# Nanobody against a Hexamitinae dynein light chain

The target is the dynein light chain from Hexamitinae, a small subunit of the dynein motor complex. The starting design is a nanobody of 116 residues, numbered sequentially along the chain. Every structure here is modelled, and every verdict on binding comes from a computed score of the interface, not a measurement.

Target sequence: MLKDMMTITQSDFPDDSKKIIQQIVAQAIFKNNTEKEISYSIKKQMDQQFQDHFNVVVGRHFGANLTATVERFVFAQVGTLQVLIFKSQC

Starting design: QVQLQESGGGLVQAGGSLRLSCAASGNISSLDIAGWYRQAPGKEREFVAGIMGRRTKSADSVKGRFTISRDNAKNTVYLQMNSLKPEDTAVYYCAAAILKNEEEYWGQGTQVTVSS

Predicted complex (target, then binder):
């Protein structure tokens, strides 16, 4: 069911991490209404889960091109909603 | 334990409409994802439509014709099927999931038959 509702379109996270990321994204979308609230919930849970500092973009229609830290990038889609999660490379 | 009961299936002429209902009962605190799947004779079960929070998704084959909705007060999920085609003939299954523990629940199915 979850995989039919959500597609990871691109990621370099290990496969065993993708499942928990999907759960984090799904819960954020389930509990929140606006893209900003969803992005905040995802960032809070991702930072906690991976003990790291992520950037999160949530929207319907955007392009992105970025350089992320290795194994710290995921792009997912739920219907028309797009979710981009990454750690910047400094 | 959660039980799902489908209703609203039947025989309908092409171009017609049906509304499927899926009532959830039992020990439930929350169903995070709900959806409809279908299986035609000799084919694999395929995703039709799903709902998670306020977000919905439909298979390309039914986009614009089928609408999923949910009434949380009644623990009921609906599939409004319009502009039905013979290729929509299948057993339609209601499914629901709880994200926390990966539990999935399935109904017994309801037959939808669309005649020419």
């Amino acid at each position: 069911m979850l995989k039919d509702m959500m597609t990871i379109t691109q990621s370099d996270f290990p496969d065993d991490s993708k499942k928990i990321i999907q759960q984090i994204v799904a819960q954020a979308i389930f509990k929140n209404n606006t893209e900003k609230e969803i992005s905040y919930s995802i960032k809070k849970q991702m930072d906690q889960q991976f003990q790291d500092h992520f950037n999160v973009v949530v929207g319907r229609h955007f392009g992105a091109n970025l350089t992320a830290t290795v194994e710290r990038f995921v792009f997912a889609q739920v219907g028309t909603l797009q979710v981009l999660i990454f750690k910047s490379q400094c | 334990q959660v039980q799902l009961q489908e209703s609203g299936g039947g025989l309908v002429q092409a171009g017609g409409s049906l509304r499927l209902s899926c009532a959830a009962s039992g020990n439930i605190s929350s169903l995070d994802i709900a959806g409809w799947y279908r299986q035609a004779p000799g084919k694999e079960r395929e995703f039709v439509a799903g709902i998670m929070g306020r977000r919905t998704k439909s298979a390309d084959s039914v986009k614009g014709r089928f609408t999923i909705s949910r009434d949380n007060a009644k623990n009921t999920v609906y599939l409004q099927m319009n502009s039905l085609k013979p290729e929509d003939t299948a057993v339609y299954y209601c499914a629901a999931a709880i994200l926390k523990n990966e539990e999935e629940y399935w109904g017994q199915g309801t037959q939808v038959t669309v005649s020419s």

## How the starting design sits

The nanobody covers the target's N-terminal end, Met1 to Met5, and reaches across to helix residues Ala26, Gln27 and Ile29. In CDR1, Ile33 rests against target Met1 and Leu2. The framework contributes Tyr37, which hydrogen-bonds to target Asp4, and Phe47, which lies on Asp4 and Met5.

In CDR2, Met52 sits on target Ala26, while Lys57 hydrogen-bonds to the backbone of Asp4. Arg55 lies on target Ile29 and Leu81, with its positive charge close to that of Arg60. In CDR3, Ala95, Ala97 and Glu104 all meet target Met1, and Leu99 covers Leu2, Ala26 and Gln27.

## Round 1: Leu31 to Ile, Arg55 to Leu

Leu31, in CDR1, only grazes target Phe30. Arg55, in CDR2, lies on target Ile29 and Leu81, near the like-charged Arg60. The predicted interaction between the target and the Leu31 to Ile, Arg55 to Leu variant is roughly unaffected, so the working design stays as it is. Leu55 keeps both contacts and adds target Val78, while Ile31 still only grazes Phe30. Leucine suits this greasy patch and removes the charge clash, but Leu99 loses its contact with target Gln27, which may offset the gain.

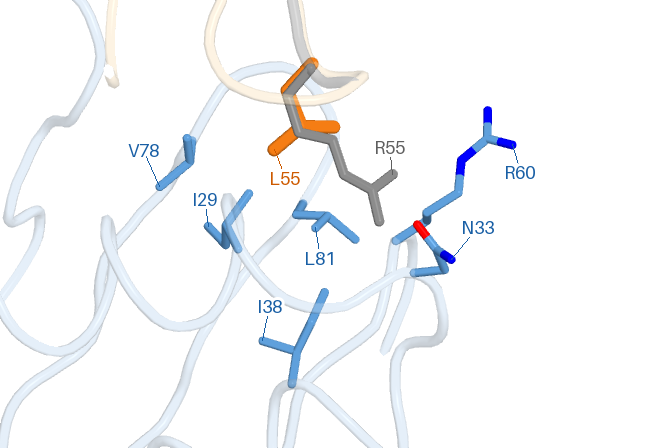
Arg55 to Leu in CDR2, beside target Ile29, Val78, Leu81 and Arg60; the old side chain is gray, the new one orange and the target's residues blue. Here and below, any dashes link polar atoms that lie close in one sampled model; the text goes by what most predictions agree on, which may be fewer bonds.

## Round 2: Arg55 to Tyr, Glu104 to Pro

Arg55 is tried again, together with Glu104 in CDR3, which rests on target Met1 and hydrogen-bonds to its backbone. Once Arg55 to Tyr and Glu104 to Pro are in the sequence, predicted affinity will be about unchanged, and the working design stays. Tyr55 spreads over target Ile29, Ile38, Arg60 and Leu81. Pro104 still touches Met1 but loses the hydrogen bond, a loss that the broader tyrosine contact may balance.

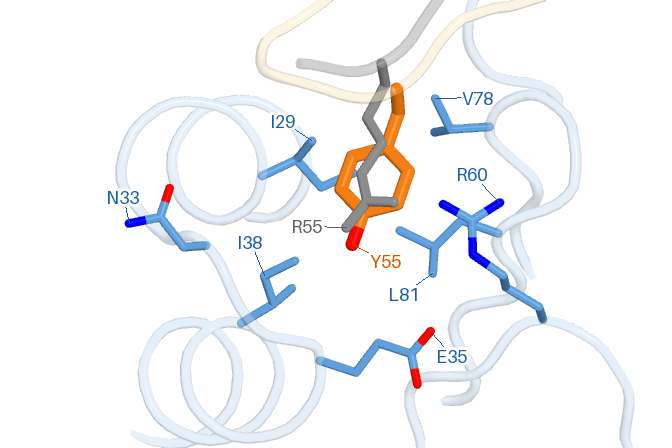
Arg55 to Tyr in CDR2, with target Ile29, Ile38, Arg60 and Leu81 nearby.

## Round 3: Met52 to Leu, Gly53 to Lys

Both positions are in CDR2. Met52 sits on target Ala26, and Gly53 has only marginal contact with Phe30. Within the binder, the Met52 to Leu, Gly53 to Lys change is predicted to increase its affinity for the target, and both replacements enter the working design. Leu52 now covers target Ala26, Ile29 and Phe30. Lys53 lies along Phe30 and hydrogen-bonds to the backbone of Phe30 and Asn32 and to the side chain of Asn33. The likely reason is that a bare glycine gives way to a long, polar side chain that can use these partners, though the two replacements are not tested apart.

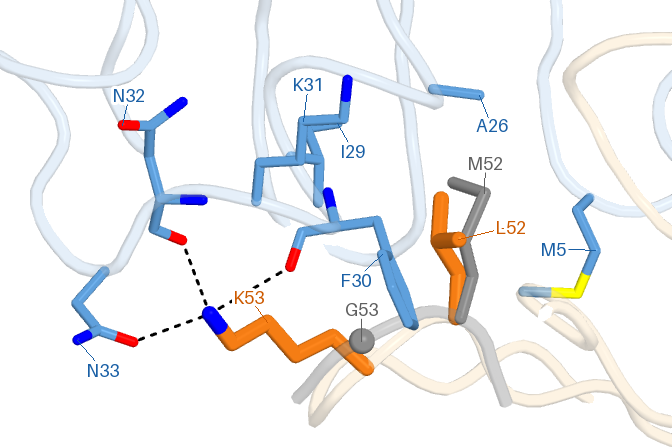
Met52 to Leu and Gly53 to Lys in CDR2, facing target Ala26, Ile29, Phe30, Asn32 and Asn33.

## Round 4: Leu31 to Ile, Ala97 to Leu

Leu31 still grazes target Phe30, and Ala97, in CDR3, now barely reaches Met1. Leu31 to Ile with Ala97 to Leu, when placed in the working design, is predicted to shift binding to the target unfavorably, so neither is kept. Leu97 does gain contact with target Met1 and Leu2. Elsewhere, Asp32 comes away from Phe30, and the backbone of Leu99 loses its hydrogen bond to Gln23. The larger side chain may disturb its neighbors, but the contacts do not settle the matter.

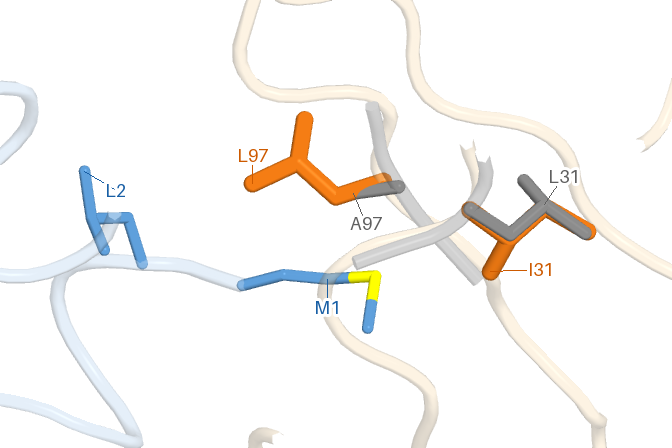
Leu31 to Ile and Ala97 to Leu, with target Met1 and Leu2.

## Round 5: Leu31 to Ile, Gly35 to Phe, Arg55 to Leu, Ala97 to Leu

The previous pair returns with two additions. Gly35, in CDR1, scarcely meets target Met1, and Arg55 now rests only on Leu81. The predicted interaction between the target and this four-residue variant benefits, and all four replacements join the working design. Phe35 covers target Met1 and Met5, Leu55 reaches Ile29, Val78 and Leu81, and Leu97 again meets Met1 and Leu2. The hydrogen bond between the Leu99 backbone and Gln23 is lost here too, so that loss alone does not decide the result. Phe35 and Leu55 together probably supply the hydrophobic contact that the previous pair lacked.

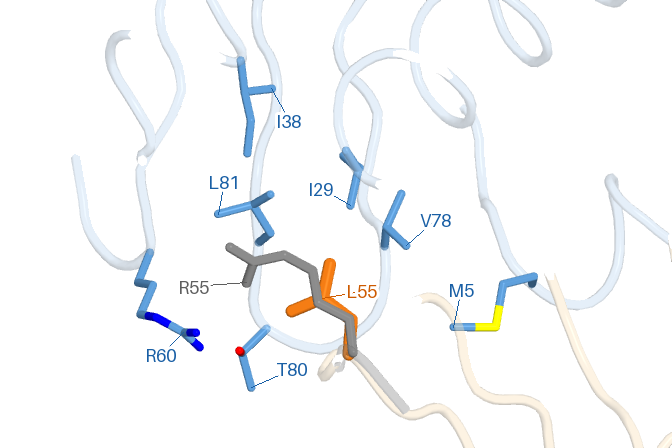
Arg55 to Leu in CDR2, against target Ile29, Val78 and Leu81.

## Round 6: Gly50 to Asp, Leu97 to Asp

Gly50, in CDR2, lies at the edge of target Met5, and Leu97 rests on Met1 and Leu2. Once Gly50 to Asp and Leu97 to Asp are in the sequence, predicted affinity will be far lower, and the working design stands. Asp50 presses on Met5, while Asp97 keeps Leu2 but loses Met1. Glu102 also loses its salt bridge with target Lys19. Placing acidic groups against greasy side chains is the probable fault, though the two are not separated.

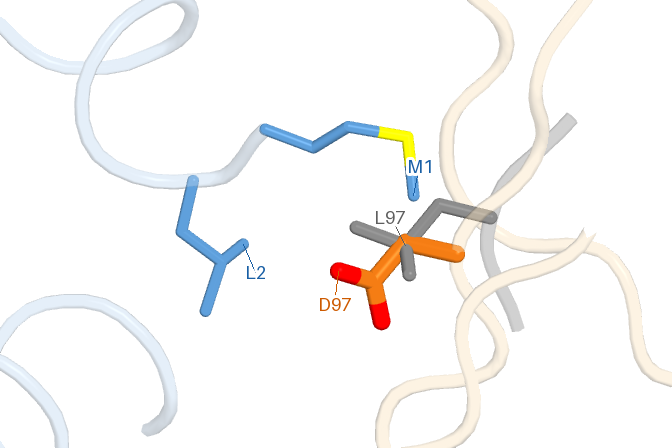
Leu97 to Asp in CDR3, beside target Met1 and Leu2.

## Round 7: Phe35 to Tyr, Glu104 to Ala

Phe35 covers target Met1 and Met5, and Glu104 rests on Met1. Within the binder, the Phe35 to Tyr, Glu104 to Ala change is predicted to leave its affinity for the target about the same, and the working design stays. Tyr35 keeps both methionines and adds a hydrogen bond to the backbone of Met1. Ala104 still touches Met1. An aromatic ring at 35 appears to be enough, with or without the hydroxyl.

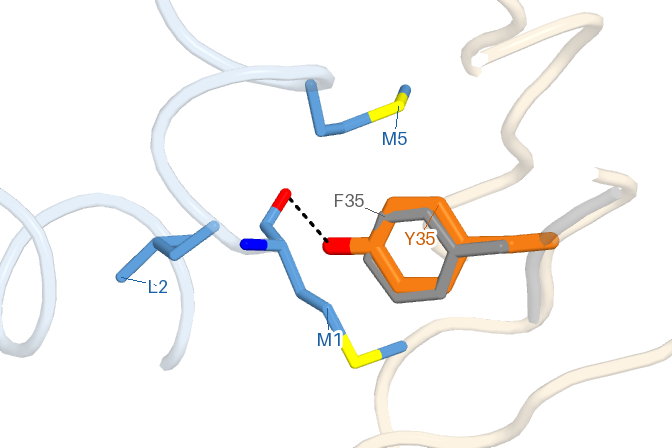
Phe35 to Tyr in CDR1, with target Met1 and Met5.

## Round 8: Ile33 to Leu, Thr56 to Ser, Ala95 to Asn, Glu102 to Gln

Ile33 rests on target Met5, Thr56 grazes Met5 and Gly79, and Ala95 lies on Met1. Glu102, in CDR3, forms a salt bridge with Lys19 and a hydrogen bond to Gln23. This set of four, when placed in the working design, is predicted to shift binding to the target unfavorably, and none is kept. Leu33 and Ser56 hold the old contacts, but Asn95 has only a slight touch on Met1. Gln102 keeps Gln23 and loses the salt bridge, the clearest likely cost because glutamine carries no charge.

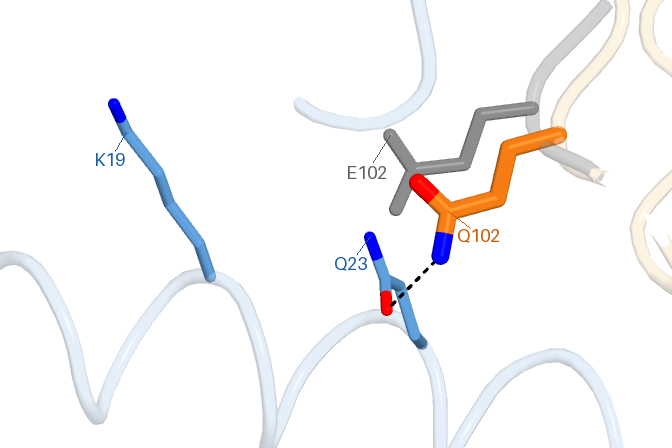
Glu102 to Gln in CDR3, facing target Lys19 and Gln23.

## Round 9: Ala96 to Lys, Lys100 to Glu

Both positions are in CDR3 at the margin of the interface: Ala96 grazes target Met1, and Lys100 grazes Gln27. The predicted interaction between the target and the Ala96 to Lys, Lys100 to Glu variant benefits, and both replacements enter the working design. Lys96 still only grazes Met1, and Glu100 has no steady contact. Ile31 now rests on target Phe30, while Asp32 leaves Phe30 and Leu99 leaves Leu2. These contacts do not explain the gain.

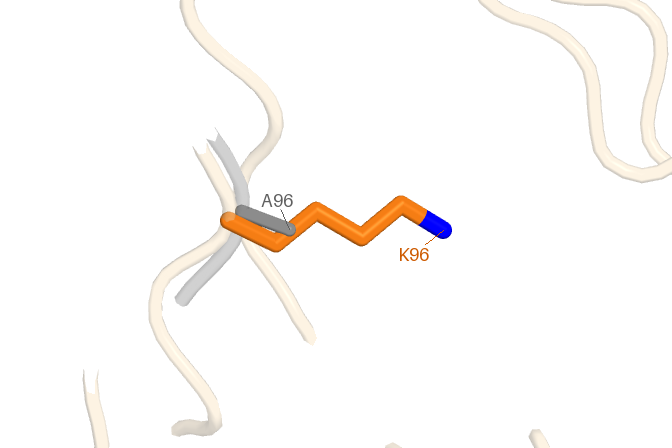
Ala96 to Lys in CDR3, with no target residue close enough to be drawn.

## Round 10: Ala95 to Val, Glu104 to Ser

Ala95 now barely meets target Met1, and Glu104 rests on it. Once Ala95 to Val and Glu104 to Ser are in the sequence, predicted affinity will be far lower, and the working design stands. The model places the nanobody differently: Val95 lies on target Leu2, and Ser104 only skims Leu2 and Lys3. Losing the original placement probably matters more than either local contact, but what causes the move is unclear.

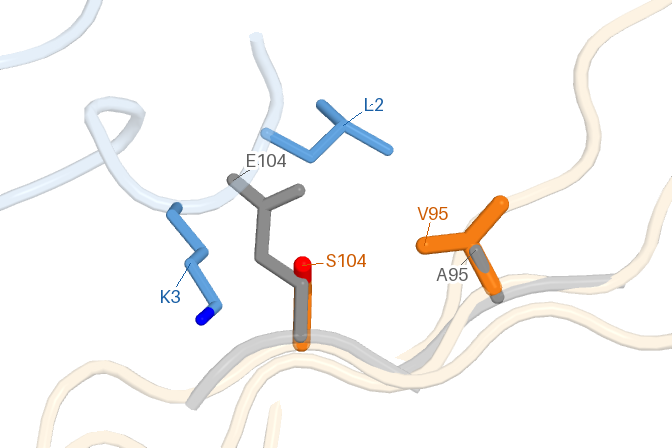
Ala95 to Val and Glu104 to Ser near target Leu2 and Lys3, with the old binder laid onto the new pose.

## Round 11: Asp32 to Ser, Leu52 to Phe, Arg54 to Leu, Glu104 to Arg

Asp32 grazes target Phe30, and Arg54 grazes Asn33. Leu52 covers Ala26, Ile29 and Phe30, and Glu104 rests on Met1. Within the binder, this four-residue change is predicted to decrease its affinity for the target greatly, and the working design remains. The pose shifts again. Phe52 lies on Gln23, Ala26, Gln27 and Phe30, while Arg104 forms a salt bridge with target Asp4. Ser32 and Leu54 have no steady contact. Phenylalanine's bulk may not fit leucine's place, but four replacements share the result.

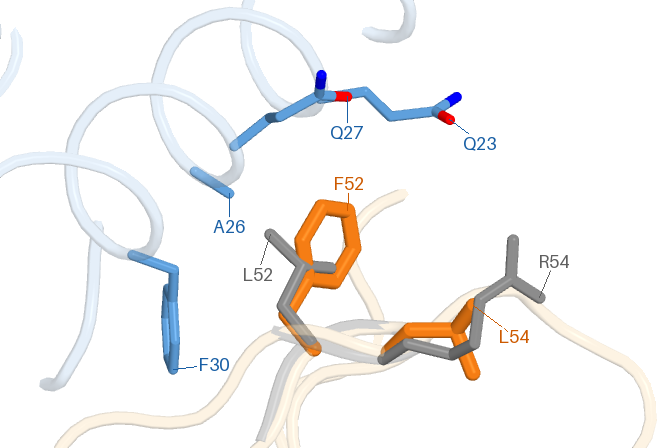
Leu52 to Phe and Arg54 to Leu near target Gln23, Ala26, Gln27 and Phe30, with the old binder laid onto the new pose.

## Round 12: Ala95 to Val, Asn101 to Thr

Ala95 grazes target Met1, and Asn101, also in CDR3, has no steady contact. Ala95 to Val with Asn101 to Thr, when placed in the working design, is predicted to leave binding to the target about where it was, so the working design stays. Val95 rests on Met1, Thr101 remains free, and Glu102 loosens from Gln23. Valine's small added bulk seems tolerable here, so Val95 alone is unlikely to account for Round 10.

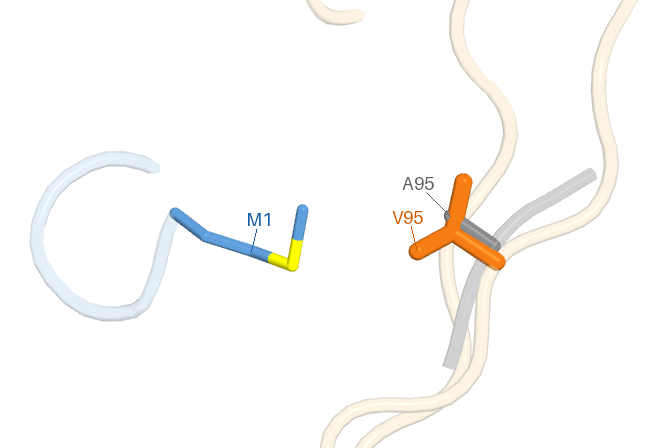
Ala95 to Val in CDR3, beside target Met1.

## Round 13: Ala34 to Met, Ser58 to Tyr

Neither Ala34, in CDR1, nor Ser58, in CDR2, has a steady target contact. The predicted interaction between the target and the Ala34 to Met, Ser58 to Tyr variant is about unaffected, and the working design stays. Both new side chains also remain clear of the target, which probably explains the small effect, although Glu102 again loosens from Gln23.

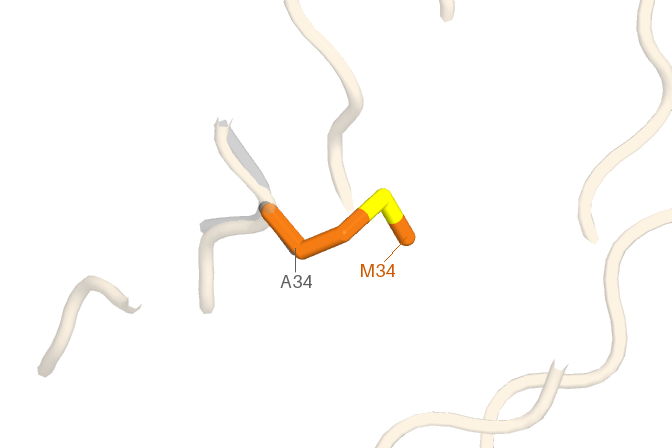
Ala34 to Met in CDR1, with no target residue close enough to be drawn.

## Round 14: Ile33 to Arg, Lys57 to Gly, Lys96 to Met, Tyr105 to Trp

Ile33 rests on target Met5. Lys57 lies on Asp4 and Met5, with hydrogen bonds to the backbone of Asp4 and to Thr7. Lys96 and Tyr105 graze Met1. Once these four replacements are in the sequence, predicted affinity will be far lower, and none is kept. Arg33 moves to target Leu2 and Phe30, Gly57 only brushes Met5 and Gly79, and Met96 and Trp105 have no steady contact. Glycine has no side chain to replace lysine's hydrogen bonds, a likely part of the loss.

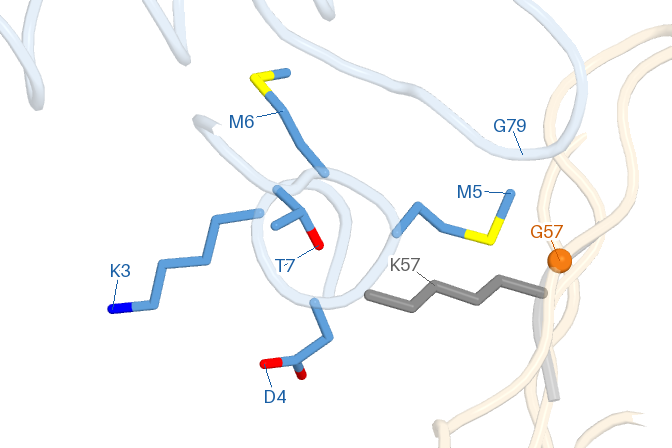
Lys57 to Gly in CDR2, with target Asp4, Met5, Thr7 and Gly79.

## Round 15: Gly50 to Asn, Leu55 to Phe

Gly50 grazes target Met5, and Leu55 covers Ile29, Val78 and Leu81. Within the binder, the Gly50 to Asn, Leu55 to Phe change is predicted to decrease its affinity for the target greatly, and the working design stands. Phe55 keeps all three of leucine's contacts. Asn50 presses on Met5, while Phe35 and Lys57 both come off it. Added bulk at 50 may crowd that methionine, as Asp50 may have done earlier.

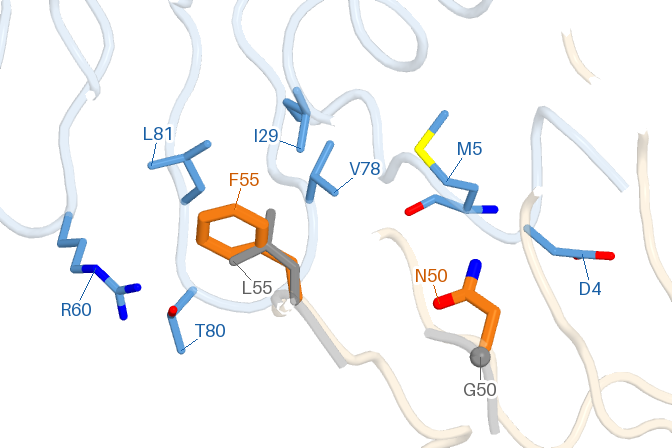
Gly50 to Asn and Leu55 to Phe in CDR2, near target Met5, Ile29, Val78 and Leu81.

## Round 16: Ile31 to Val, Asp32 to Leu, Leu97 to Asp, Leu99 to Ile

Ile31 lies on target Phe30 and Lys31, and Asp32 grazes Phe30. Leu97 covers Met1 and Leu2, and Leu99 covers Ala26 and Gln27. This set, when placed in the working design, is predicted to shift binding to the target unfavorably, and none is kept. Val31 only grazes Phe30, while Leu32 gains Gln27 and Phe30. Asp97 keeps Met1 but drops Leu2, and Ile99 moves to Leu2 and Gln23. The charge at 97 again sits poorly beside a greasy surface, though it is not isolated.

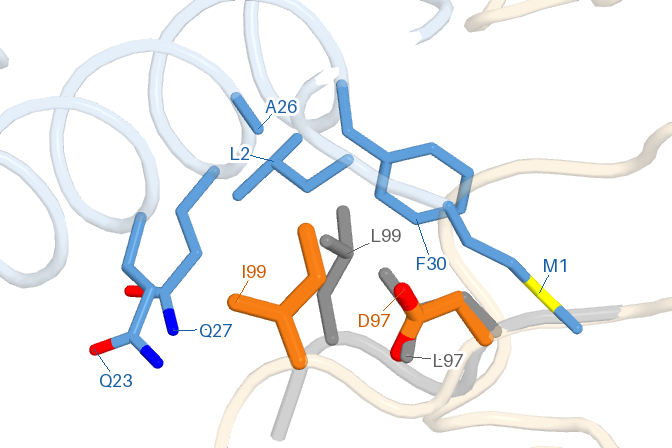
Leu97 to Asp and Leu99 to Ile in CDR3, among target Met1, Leu2, Gln23, Ala26 and Gln27.

## Round 17: Thr56 to His, Leu97 to Asp, Glu102 to Trp, Glu104 to Leu

Thr56 grazes target Met5 and Gly79, Leu97 covers Met1 and Leu2, and Glu104 rests on Met1. Glu102 holds its salt bridge with Lys19 and its hydrogen bond to Gln23. The predicted interaction between the target and this variant suffers badly, so the working design stays. His56 still only grazes its neighbors, Asp97 has no steady contact, and Leu104 stays on Met1. Trp102 lies on Leu2, Gln27 and Phe30, but it cannot replace the lost salt bridge, which may be part of the cost.

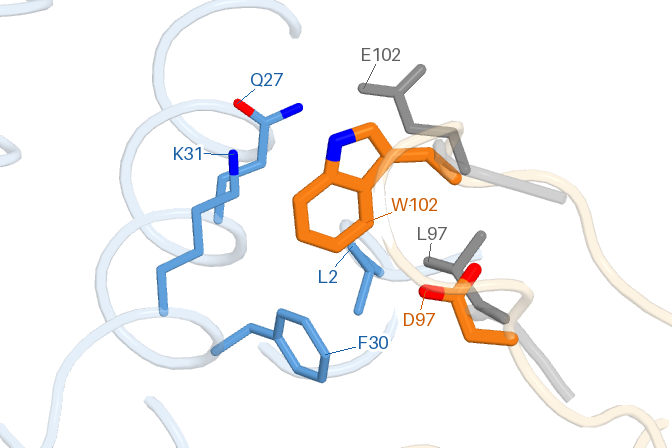
Leu97 to Asp and Glu102 to Trp near target Leu2, Gln27 and Phe30, with the old binder laid onto the new pose.

## Round 18: Glu104 to Asn, Tyr105 to His

Glu104 rests on target Met1, and Tyr105 grazes it. Once Glu104 to Asn and Tyr105 to His are in the sequence, predicted affinity will be about unchanged, and the working design stays. Asn104 and His105 keep the same contacts as before, which probably explains the small effect. Glutamate's charge does not seem essential here.

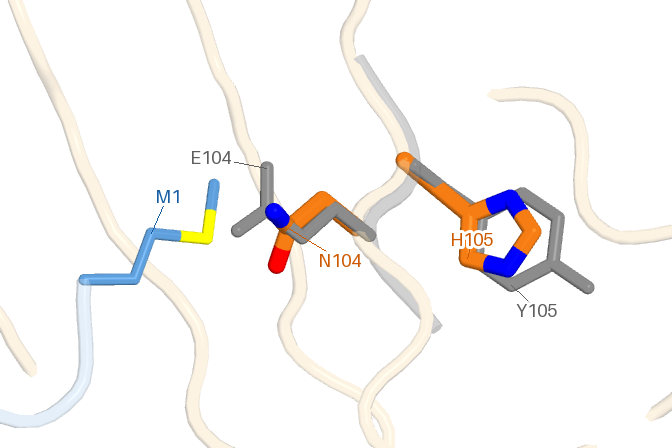
Glu104 to Asn and Tyr105 to His in CDR3, beside target Met1.

## The final design

The working design carried forward from Round 9 is the overall best, with predicted binding far better than the starting design's. It combines Leu31 to Ile, Gly35 to Phe, Met52 to Leu, Gly53 to Lys, Arg55 to Leu, Ala96 to Lys, Ala97 to Leu and Lys100 to Glu.

Final design: QVQLQESGGGLVQAGGSLRLSCAASGNISSIDIAFWYRQAPGKEREFVAGILKRLTKSADSVKGRFTISRDNAKNTVYLQMNSLKPEDTAVYYCAKLILENEEEYWGQGTQVTVSS

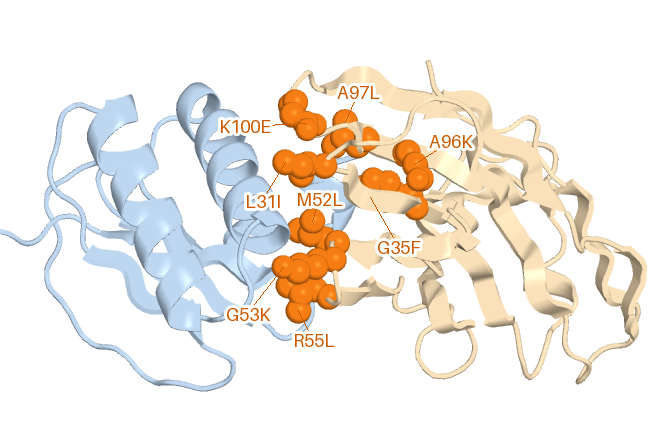
The whole final complex, with the target in pale blue, the binder in pale orange and the side chains that differ from the start as orange spheres.

## What this target wants from a binder

The predictions favor a hydrophobic surface edged with a few well-placed polar groups. An aromatic residue at 35 covers target Met1 and Met5, and Phe and Tyr serve about equally. Leucine at 52 and 55 meets the greasy patch formed by Ala26, Ile29, Phe30, Val78 and Leu81. Phenylalanine appears at each position only in much weaker combinations, so its own effect is unproven.

Leucine at 97 belongs to the best design but depends on its surroundings: it comes with a loss in Round 4 and a gain in Round 5. Aspartate there appears only in weaker variants, always with other replacements, and is best avoided.

Around this core, Lys53 and Lys57 supply hydrogen bonds, and Glu102 pairs with target Lys19. The variants that remove Lys57 or Glu102 all weaken, though never through that replacement alone. Gly50 is best left small, since both larger polar replacements accompany large losses. Position 104 accepts Pro, Ala or Asn in some settings, while Ser, Arg and Leu occur in much weaker combinations. Lys96 and Glu100 come with a gain that their contacts do not explain, so they are worth keeping but not worth turning into a rule.